The surface of TabA covered by this nanobody is a stretch of β-sheet with its neighbouring loops and a short helix, where hydrophobic patches lie among polar and charged side chains. Nothing was tested at the bench, so all structures and effects on binding here are computed predictions.

Target sequence: MVIDTLDNAHRYECLHPRFKAAFDFLRNPSVNELPAGRTDLAGDALFALTQSYETRPIQEGKLEAHRRYIDIQFLVDGEEFVGYAPLTNQKVSAPHDDAKDIAFYEGEAWFTLLRKNMFAIFFPQDAHLPSRHTDKPSAVKKIVLKIAVSS

Starting nanobody: QVQLVESGGGLVQPGGSLRLSCAASGFTFSDYSMTWVRQAPGKGPEWIADISWSGRTLRDDSTKGRFTISRDNAKNTLYLQMTSLKPEDTALYYCTANDTKHLSSPDIKFYRGPGTQVTVSS

Here is the predicted structure of the unmutated complex.
């Protein structure tokens, strides 16, 4: 798991062949004006999901993980808490859904605050619990880069 | 069957007002964030405003307060109140919806309507 600011993203570009293209997309100021939707950068190998939402309470969420895709979750505006735990032997709350590329897990998580111009990288071994608040809902604009694990 | 149907567009004089509506069906409207987008000929889509499921505005619009987004969850309807219209507001206006319960899934659906044309001309 990585959490950092966009100015430091170059430090992580060696972690996958498509990360440079993913971060170059985020560095373009025009992404701040994208509507909610999907943008293909390299078909299903690399695409962006632009999303606008209100955060939900920590208590309503479950740890999630993906098998086919790495997530780069970038905050365009707003703030949210994101939980993290390394996937080990957690109890499965919902089995992997191949179409949605997601499974859910029970367990404790470490929470941190993700703010405007910050990103998190979640690999398949990184269980995460994004889009949360502790007290009051926050309005969030987020871009999630999906990078196929094997490209 | 999911449907988003925009209405309320048309020809209007500069300085005029319009109220756009987006009627939604085929999904639980109160679970979705809603967006107004416009696209003028030869330009890319321009994000106008977002509104959360609870009615919170997620972004100030590019129109500096001339346009106001709102929603009525009881009527499954999204609105855009437009005032002080200018020729540069001429575009196809459409609404989009995104699910807030299944964020970050690669198969997430983004629903879009066919749009309603707004033409600001004397």
């Amino acid at each position: 798991m990585v959490i950092d600011t966009l100015d430091n993203a170059h430090r992580y570009e060696c972690l996958h062949p498509r990360f440079k293209a993913a971060f170059d997309f985020l560095r373009n100021p025009s992404v701040n004006e994208l509507p909610a939707g999907r943008t293909d950068l390299a078909g299903d190998a690399l695409f962006a999901l632009t999303q606008s939402y209100e955060t939900r309470p920590i208590q309503e969420g479950k740890l999630e993980a993906h098998r086919r895709y790495i997530d780069i979750q970038f905050l365009v505006d707003g703030e949210e808490f994101v939980g993290y735990a390394p996937l080990t032997n957690q109890k499965v709350s919902a089995p992997h859904d191949d179409a949605k590329d997601i499974a859910f897990y029970e367990g404790e998580a470490w929470f941190t605050l993700l703010r405007k111009n910050m990103f998190a990288i979640f690999f398949p071994q990184d269980a995460h619990l994004p889009s949360r608040h502790t007290d009051k809902p926050s309005a969030v604009k987020k871009i999630v880069l999906k990078i196929a694990v094997s490209s | 069957q999911v449907q988003l149907v925009e209405s309320g567009g048309g020809l209007v004089q500069p300085g005029g007002s319009l109220r756009l509506s987006c009627a939604a069906s085929g999904f639980t409207f109160s679970d979705y964030s809603m967006t107004w987008v416009r696209q003028a000929p030869g330009k890319g889509p321009e994000w106008i405003a977002d509104i959360s499921w609870s009615g919170r505005t997620l972004r100030d619009d590019s129109t500096k307060g001339r346009f106001t987004i709102s929603r009525d969850n009881a009527k499954n309807t999204l609105y855009l109140q437009m005032t002080s219209l200018k020729p540069e507001d001429t575009a196809l206006y459409y609404c989009t919806a995104n699910d807030t319960k299944h964020l970050s899934s690669p198969d997430i659906k983004f629903y879009r309507g066919p749009g309603t044309q707004v033409t600001v001309s004397s």

Numbering runs sequentially along each chain, without an antibody scheme. Each step was made on the best design so far and compared with it.

The first step was L58H in CDR2, where the leucine lay against target Ser52, Tyr53 and Ala139. The variant's predicted affinity sank far below that of the start. No reliable binding arrangement emerged, perhaps because a polar ring replaces an aliphatic side chain poorly here.

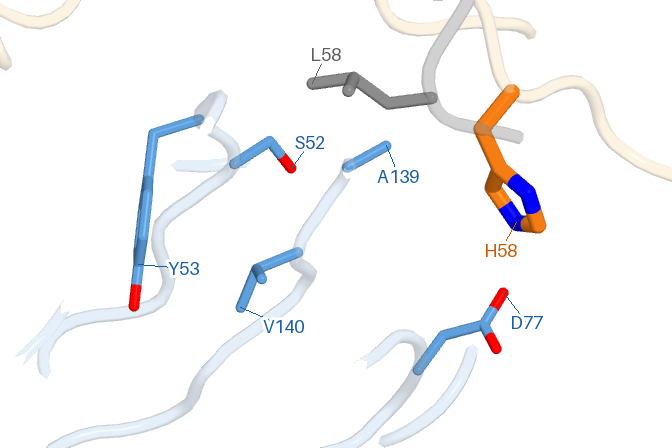
L58H laid onto the earlier pose near target Ser52, Tyr53 and Ala139, with the old side chain gray, the new one orange and target residues blue. Each close-up shows one of several predicted models, with close polar atoms joined by dashes; the discussion ignores those that don't recur across predictions.

L58F put a phenylalanine in place of the same leucine. Predicted affinity worsened sharply. Of the leucine's partners, Phe58 kept only Ala139, although binder Ser104 gained a hydrogen bond to target Glu64. Since both rings fared badly, leucine's shape probably mattered beyond its hydrophobicity.

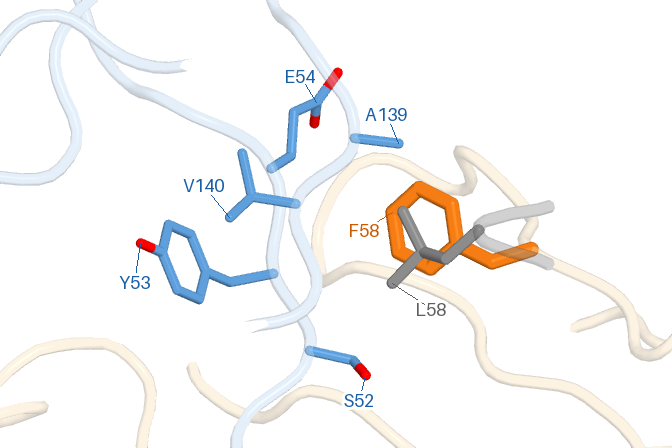
L58F beside target Ser52, Tyr53 and Ala139.

S33K replaced a CDR1 serine that hydrogen-bonded to the backbone of target Ser52. With it applied, binding was expected to weaken. Lys33 kept the bond, but the pose shifted: binder Asp31 gained a salt bridge to target Arg56, while binder Asp50 and Leu103 lost target Ser52 and Gln51, respectively. The long side chain may not have fitted the original arrangement.

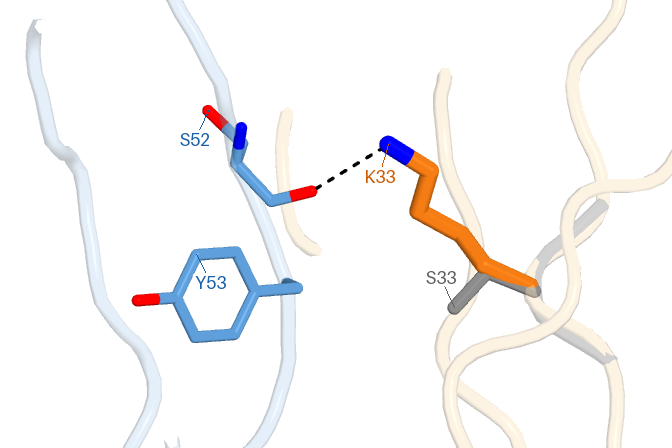
S33K near target Ser52 and Tyr53, with the old binder laid onto the new pose.

S54Y changed a CDR2 serine that hydrogen-bonded to target Glu54. Modelled affinity was seemingly far lower than at the start. The variant could not be placed with confidence, and a plausible explanation is that tyrosine carries its hydroxyl too far out to stand in for serine.

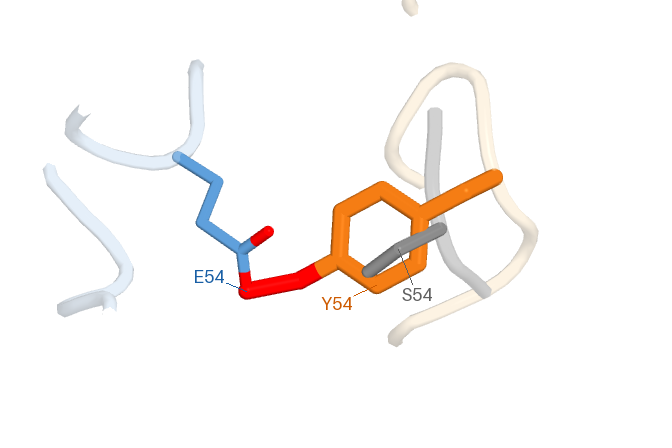
S54Y next to target Glu54.

S33T added a methyl group to the serine bonded to the backbone of target Ser52. The predicted complex was about as tight as before, and serine stayed. Thr33 kept the bond and also rested against target Ser52, suggesting room for a little extra bulk but no reward for it.

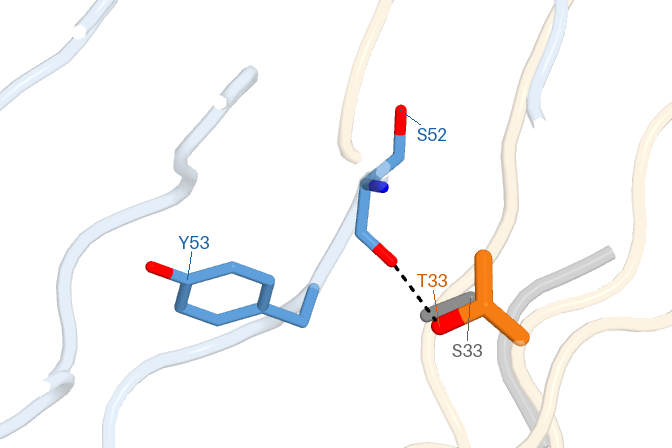
S33T beside target Ser52 and Tyr53.

The next step was T35W+D50H+T100Y+S105D. Binder Thr35 had grazed target Ala36, while Asp50, Thr100 and Ser105 had hydrogen-bonded to target Ser52, Arg56 and the Lys100 backbone, respectively. The computed effect on binding was a large reduction. No dependable pose was found. Three larger rings may have crowded the interface, but no single substitution can be blamed.

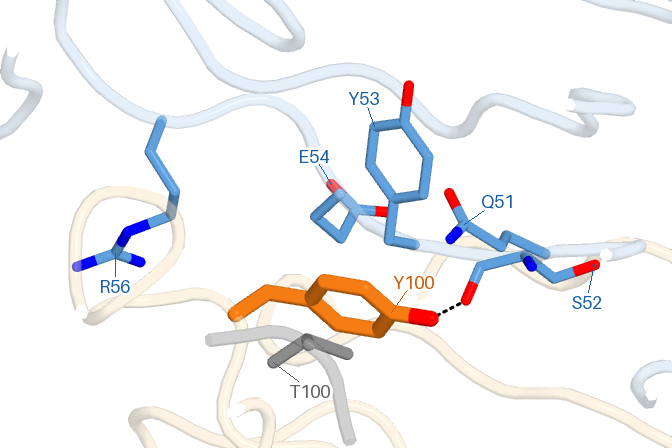
T100Y near target Tyr53, Glu54 and Arg56.

L103V shortened a CDR3 leucine that sat against target Gln51 and Tyr53. Predicted affinity fell below that of the start. Val103 still met Tyr53 and its backbone hydrogen-bonded to Gln51, but the packing against Gln51 was gone. Leucine's longer reach probably filled this spot better.

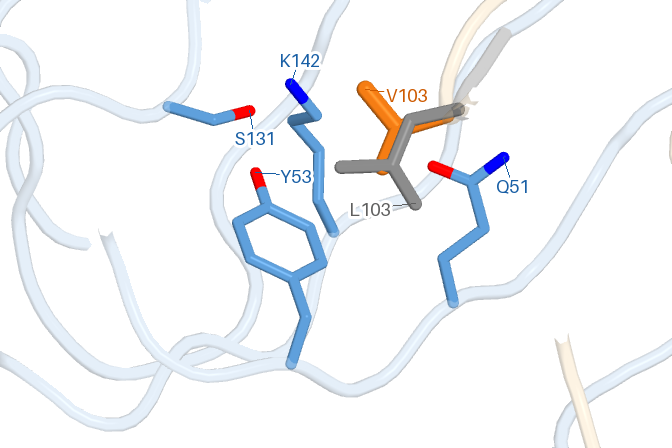
L103V with target Gln51 and Tyr53.

S105T altered a CDR3 serine that touched target Lys100 and hydrogen-bonded to its backbone. Predicted affinity improved, making this the best design so far. Thr105 stayed against Lys100 without the hydrogen bond. Elsewhere, binder Asp50 gained a salt bridge to target Lys141, and binder Asn98 met target Gln51 and bonded to the Ser52 backbone, while binder Leu103 lost Gln51. The benefit may have come from this wider settling of the interface.

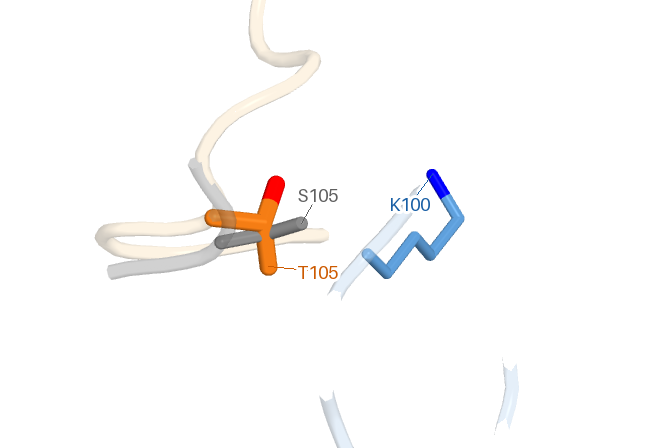
S105T next to target Lys100.

With Thr105 in place, D99E lengthened a CDR3 aspartate whose backbone hydrogen-bonded to target Gln51. Binding was expected to strengthen, and the substitution was carried forward. Glu99 had no consistent partner on the target, so the contacts do not explain the gain.

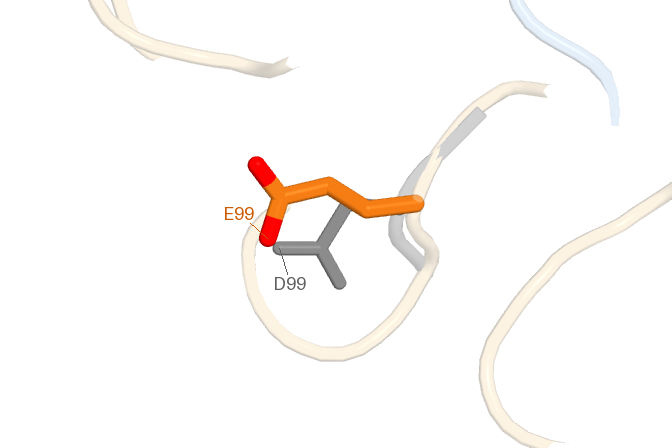
D99E, with no target residue close enough to be drawn.

D31K+W53R+E99D+D107N changed all three CDRs and returned position 99 to aspartate. Binder Asp31 and Glu99 had made no lasting contact, Trp53 had leaned on target Glu54, and Asp107 had formed a salt bridge with target Lys100. Modelled affinity appeared higher, and this became the best design so far.

Lys31 and Asp99 had no steady partners, while Arg53 and Asn107 only brushed target Glu54 and Lys100. Among other shifts, binder Leu103 regained target Gln51, and binder Pro106 lost target Tyr69 and Asp101. The binder became more positive, which might suit the acidic residues around the site, but the contacts give no clear reason and no one substitution can take the credit.

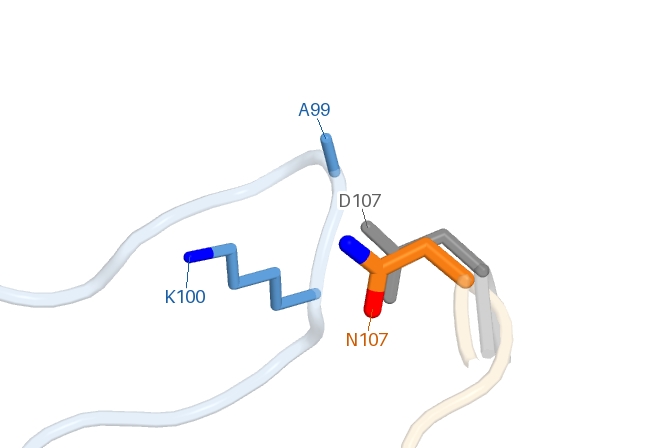
D107N near target Ala99 and Lys100.

R53K exchanged the arginine that skimmed target Glu54 for another basic residue. The modelled complex was likely no different in strength, and arginine stayed. Lys53 touched Glu54 just as lightly, and binder Pro106 recovered target Tyr69. Either positive side chain apparently served at this edge.

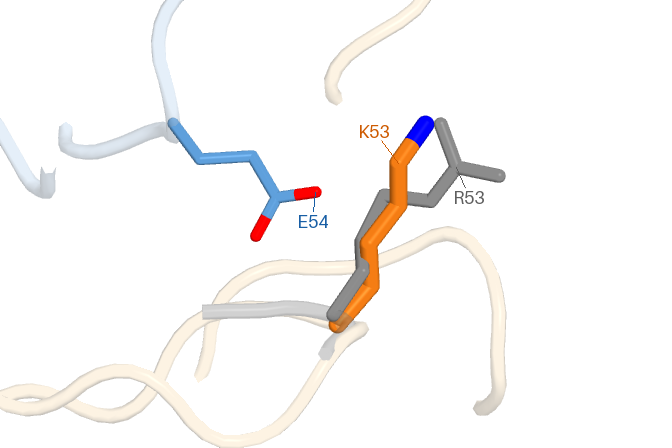
R53K beside target Glu54.

Y32F+T57I+N98Q+I108V came next. Binder Tyr32 had lacked a regular partner, and Thr57 had grazed target Ala139. Asn98 had lain against target Ala36 and Gln51 while hydrogen-bonding to both the backbone and side chain of Ser52, and binder Ile108 had covered target Leu49 and Gln51. The predicted effect on binding was a large reduction.

Phe32 and Ile57 made no steady contact. Gln98 lost target Ala36 and the bond to the Ser52 side chain, Val108 kept only target Leu49, and binder Trp47 lost target Asp77 and a hydrogen bond to Glu33. Several losses probably added up, though their shares cannot be separated.

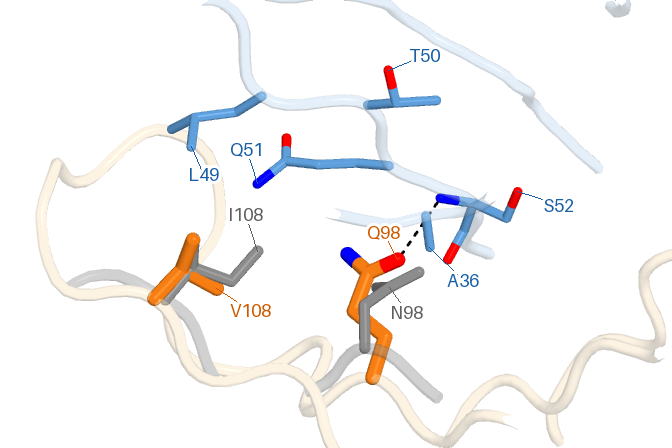
N98Q+I108V among target Ala36, Leu49, Gln51 and Ser52.

K31D+N98Q+S104G+T105S paired the same change at Asn98 with two reversions and a glycine. Binder Lys31 had no steady partner, and Thr105 rested on target Lys100. Binder Ser104 hydrogen-bonded to target Gln51 and Lys146 and touched Val144. Predicted affinity dropped below that of the best design so far. Gly104 retained only the backbone bond to Lys146, and Gln98 again missed the bond to the side chain of target Ser52. Ser105 regained its bond to the Lys100 backbone, but the gains apparently did not offset the losses.

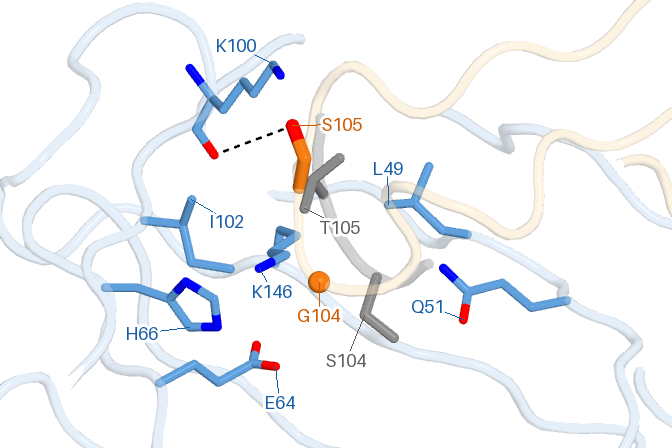
S104G+T105S near target Gln51, Lys100 and Lys146.

T57S took a methyl group from the CDR2 threonine that lightly touched target Ala139. Computed affinity worsened greatly, and no trustworthy pose was obtained. So slight a contact does not explain this. Threonine may instead have helped hold the strand that carries binder Arg56 and Leu58.

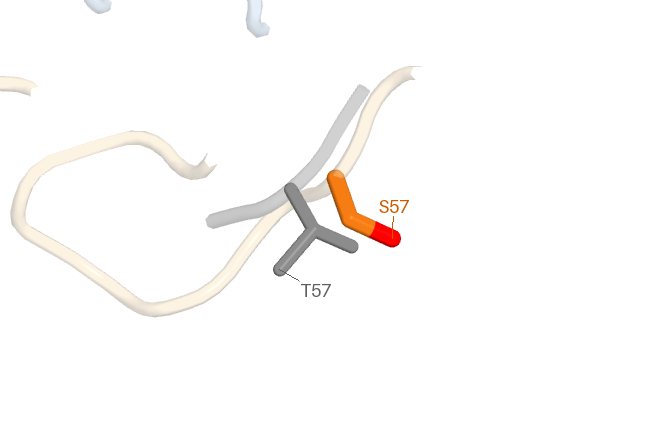
T57S, with no target residue near enough to show.

N98Q was then tried alone, lengthening the asparagine bonded to target Ser52. With it applied, binding was expected to weaken. Gln98 kept target Ala36, Gln51 and the Ser52 backbone bond, but the bond to the Ser52 side chain was missing, as in both earlier glutamine variants. Binder Glu46 also came close to the like-charged target Glu33. Asparagine's length probably suited the paired bonds better.

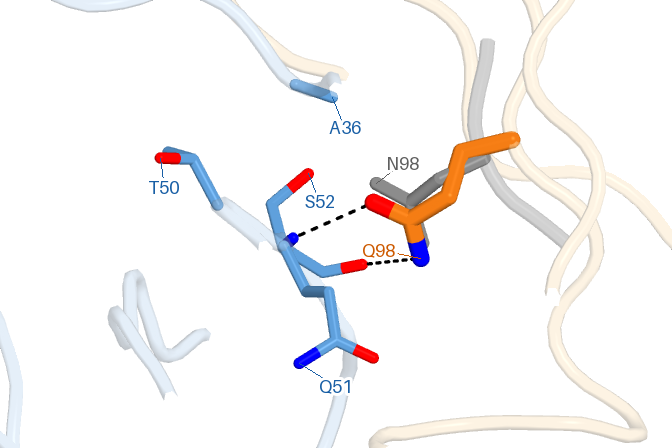
N98Q beside target Ala36, Gln51 and Ser52.

F110L replaced a CDR3 ring that spread across target Ala36, Gly37, Arg38 and Leu49. Modelled affinity seemed far lower than that of the best design so far. The variant had no convincing placement, possibly because leucine could not cover the patch as a broad, flat ring did.

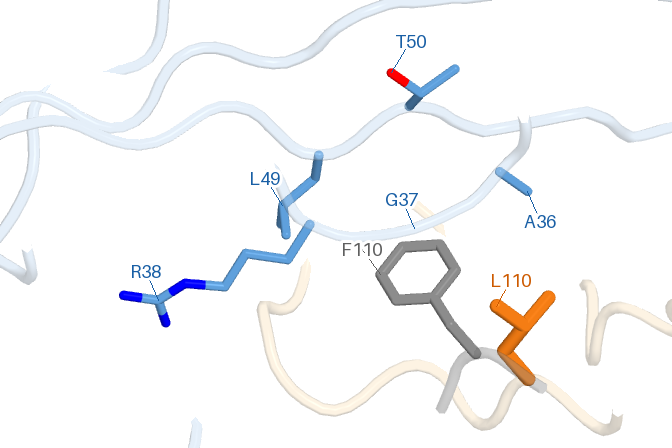
F110L near target Ala36, Gly37, Arg38 and Leu49.

The best design overall carried D31K+W53R+S105T+D107N and was predicted to bind far better than the start.

Final nanobody: QVQLVESGGGLVQPGGSLRLSCAASGFTFSKYSMTWVRQAPGKGPEWIADISRSGRTLRDDSTKGRFTISRDNAKNTLYLQMTSLKPEDTALYYCTANDTKHLSTPNIKFYRGPGTQVTVSS

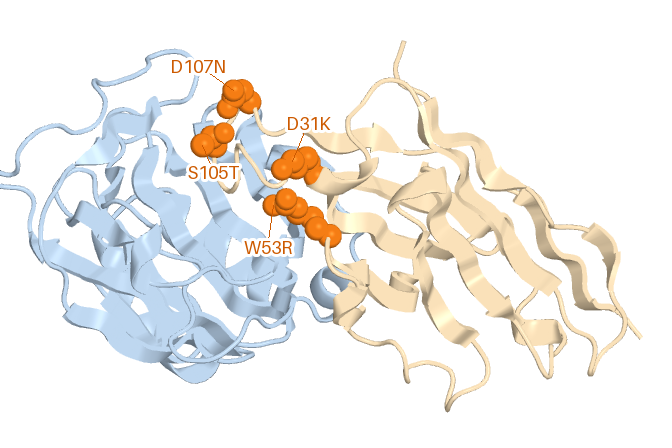
The final complex, with the target pale blue, the binder pale orange and the side chains that differ from the start as orange spheres.

Against this face of TabA, the predictions favor closely fitted hydrophobic side chains. In the final design, binder Leu58 lay on target Ala139 to Lys141, Leu103 on Gln51 and Tyr53, and Phe110 on Ala36 to Arg38 and Leu49. Binder Trp47, Pro106 and Ile108 added packing, though none was tested alone. Between these, the predictions favor short polar residues: binder Ser33 (or threonine) and Asn98 for target Ser52, Ser54 for target Glu54, Thr105 against target Lys100, and probably Ser104 for target Gln51.

They also favor keeping binder Thr57 despite its slight contact, and perhaps a more positive rim, with either arginine or lysine at 53. They disfavor rings at binder positions 54 and 58, lysine at 33, glutamine at 98, and smaller side chains at 57, 103 and 110.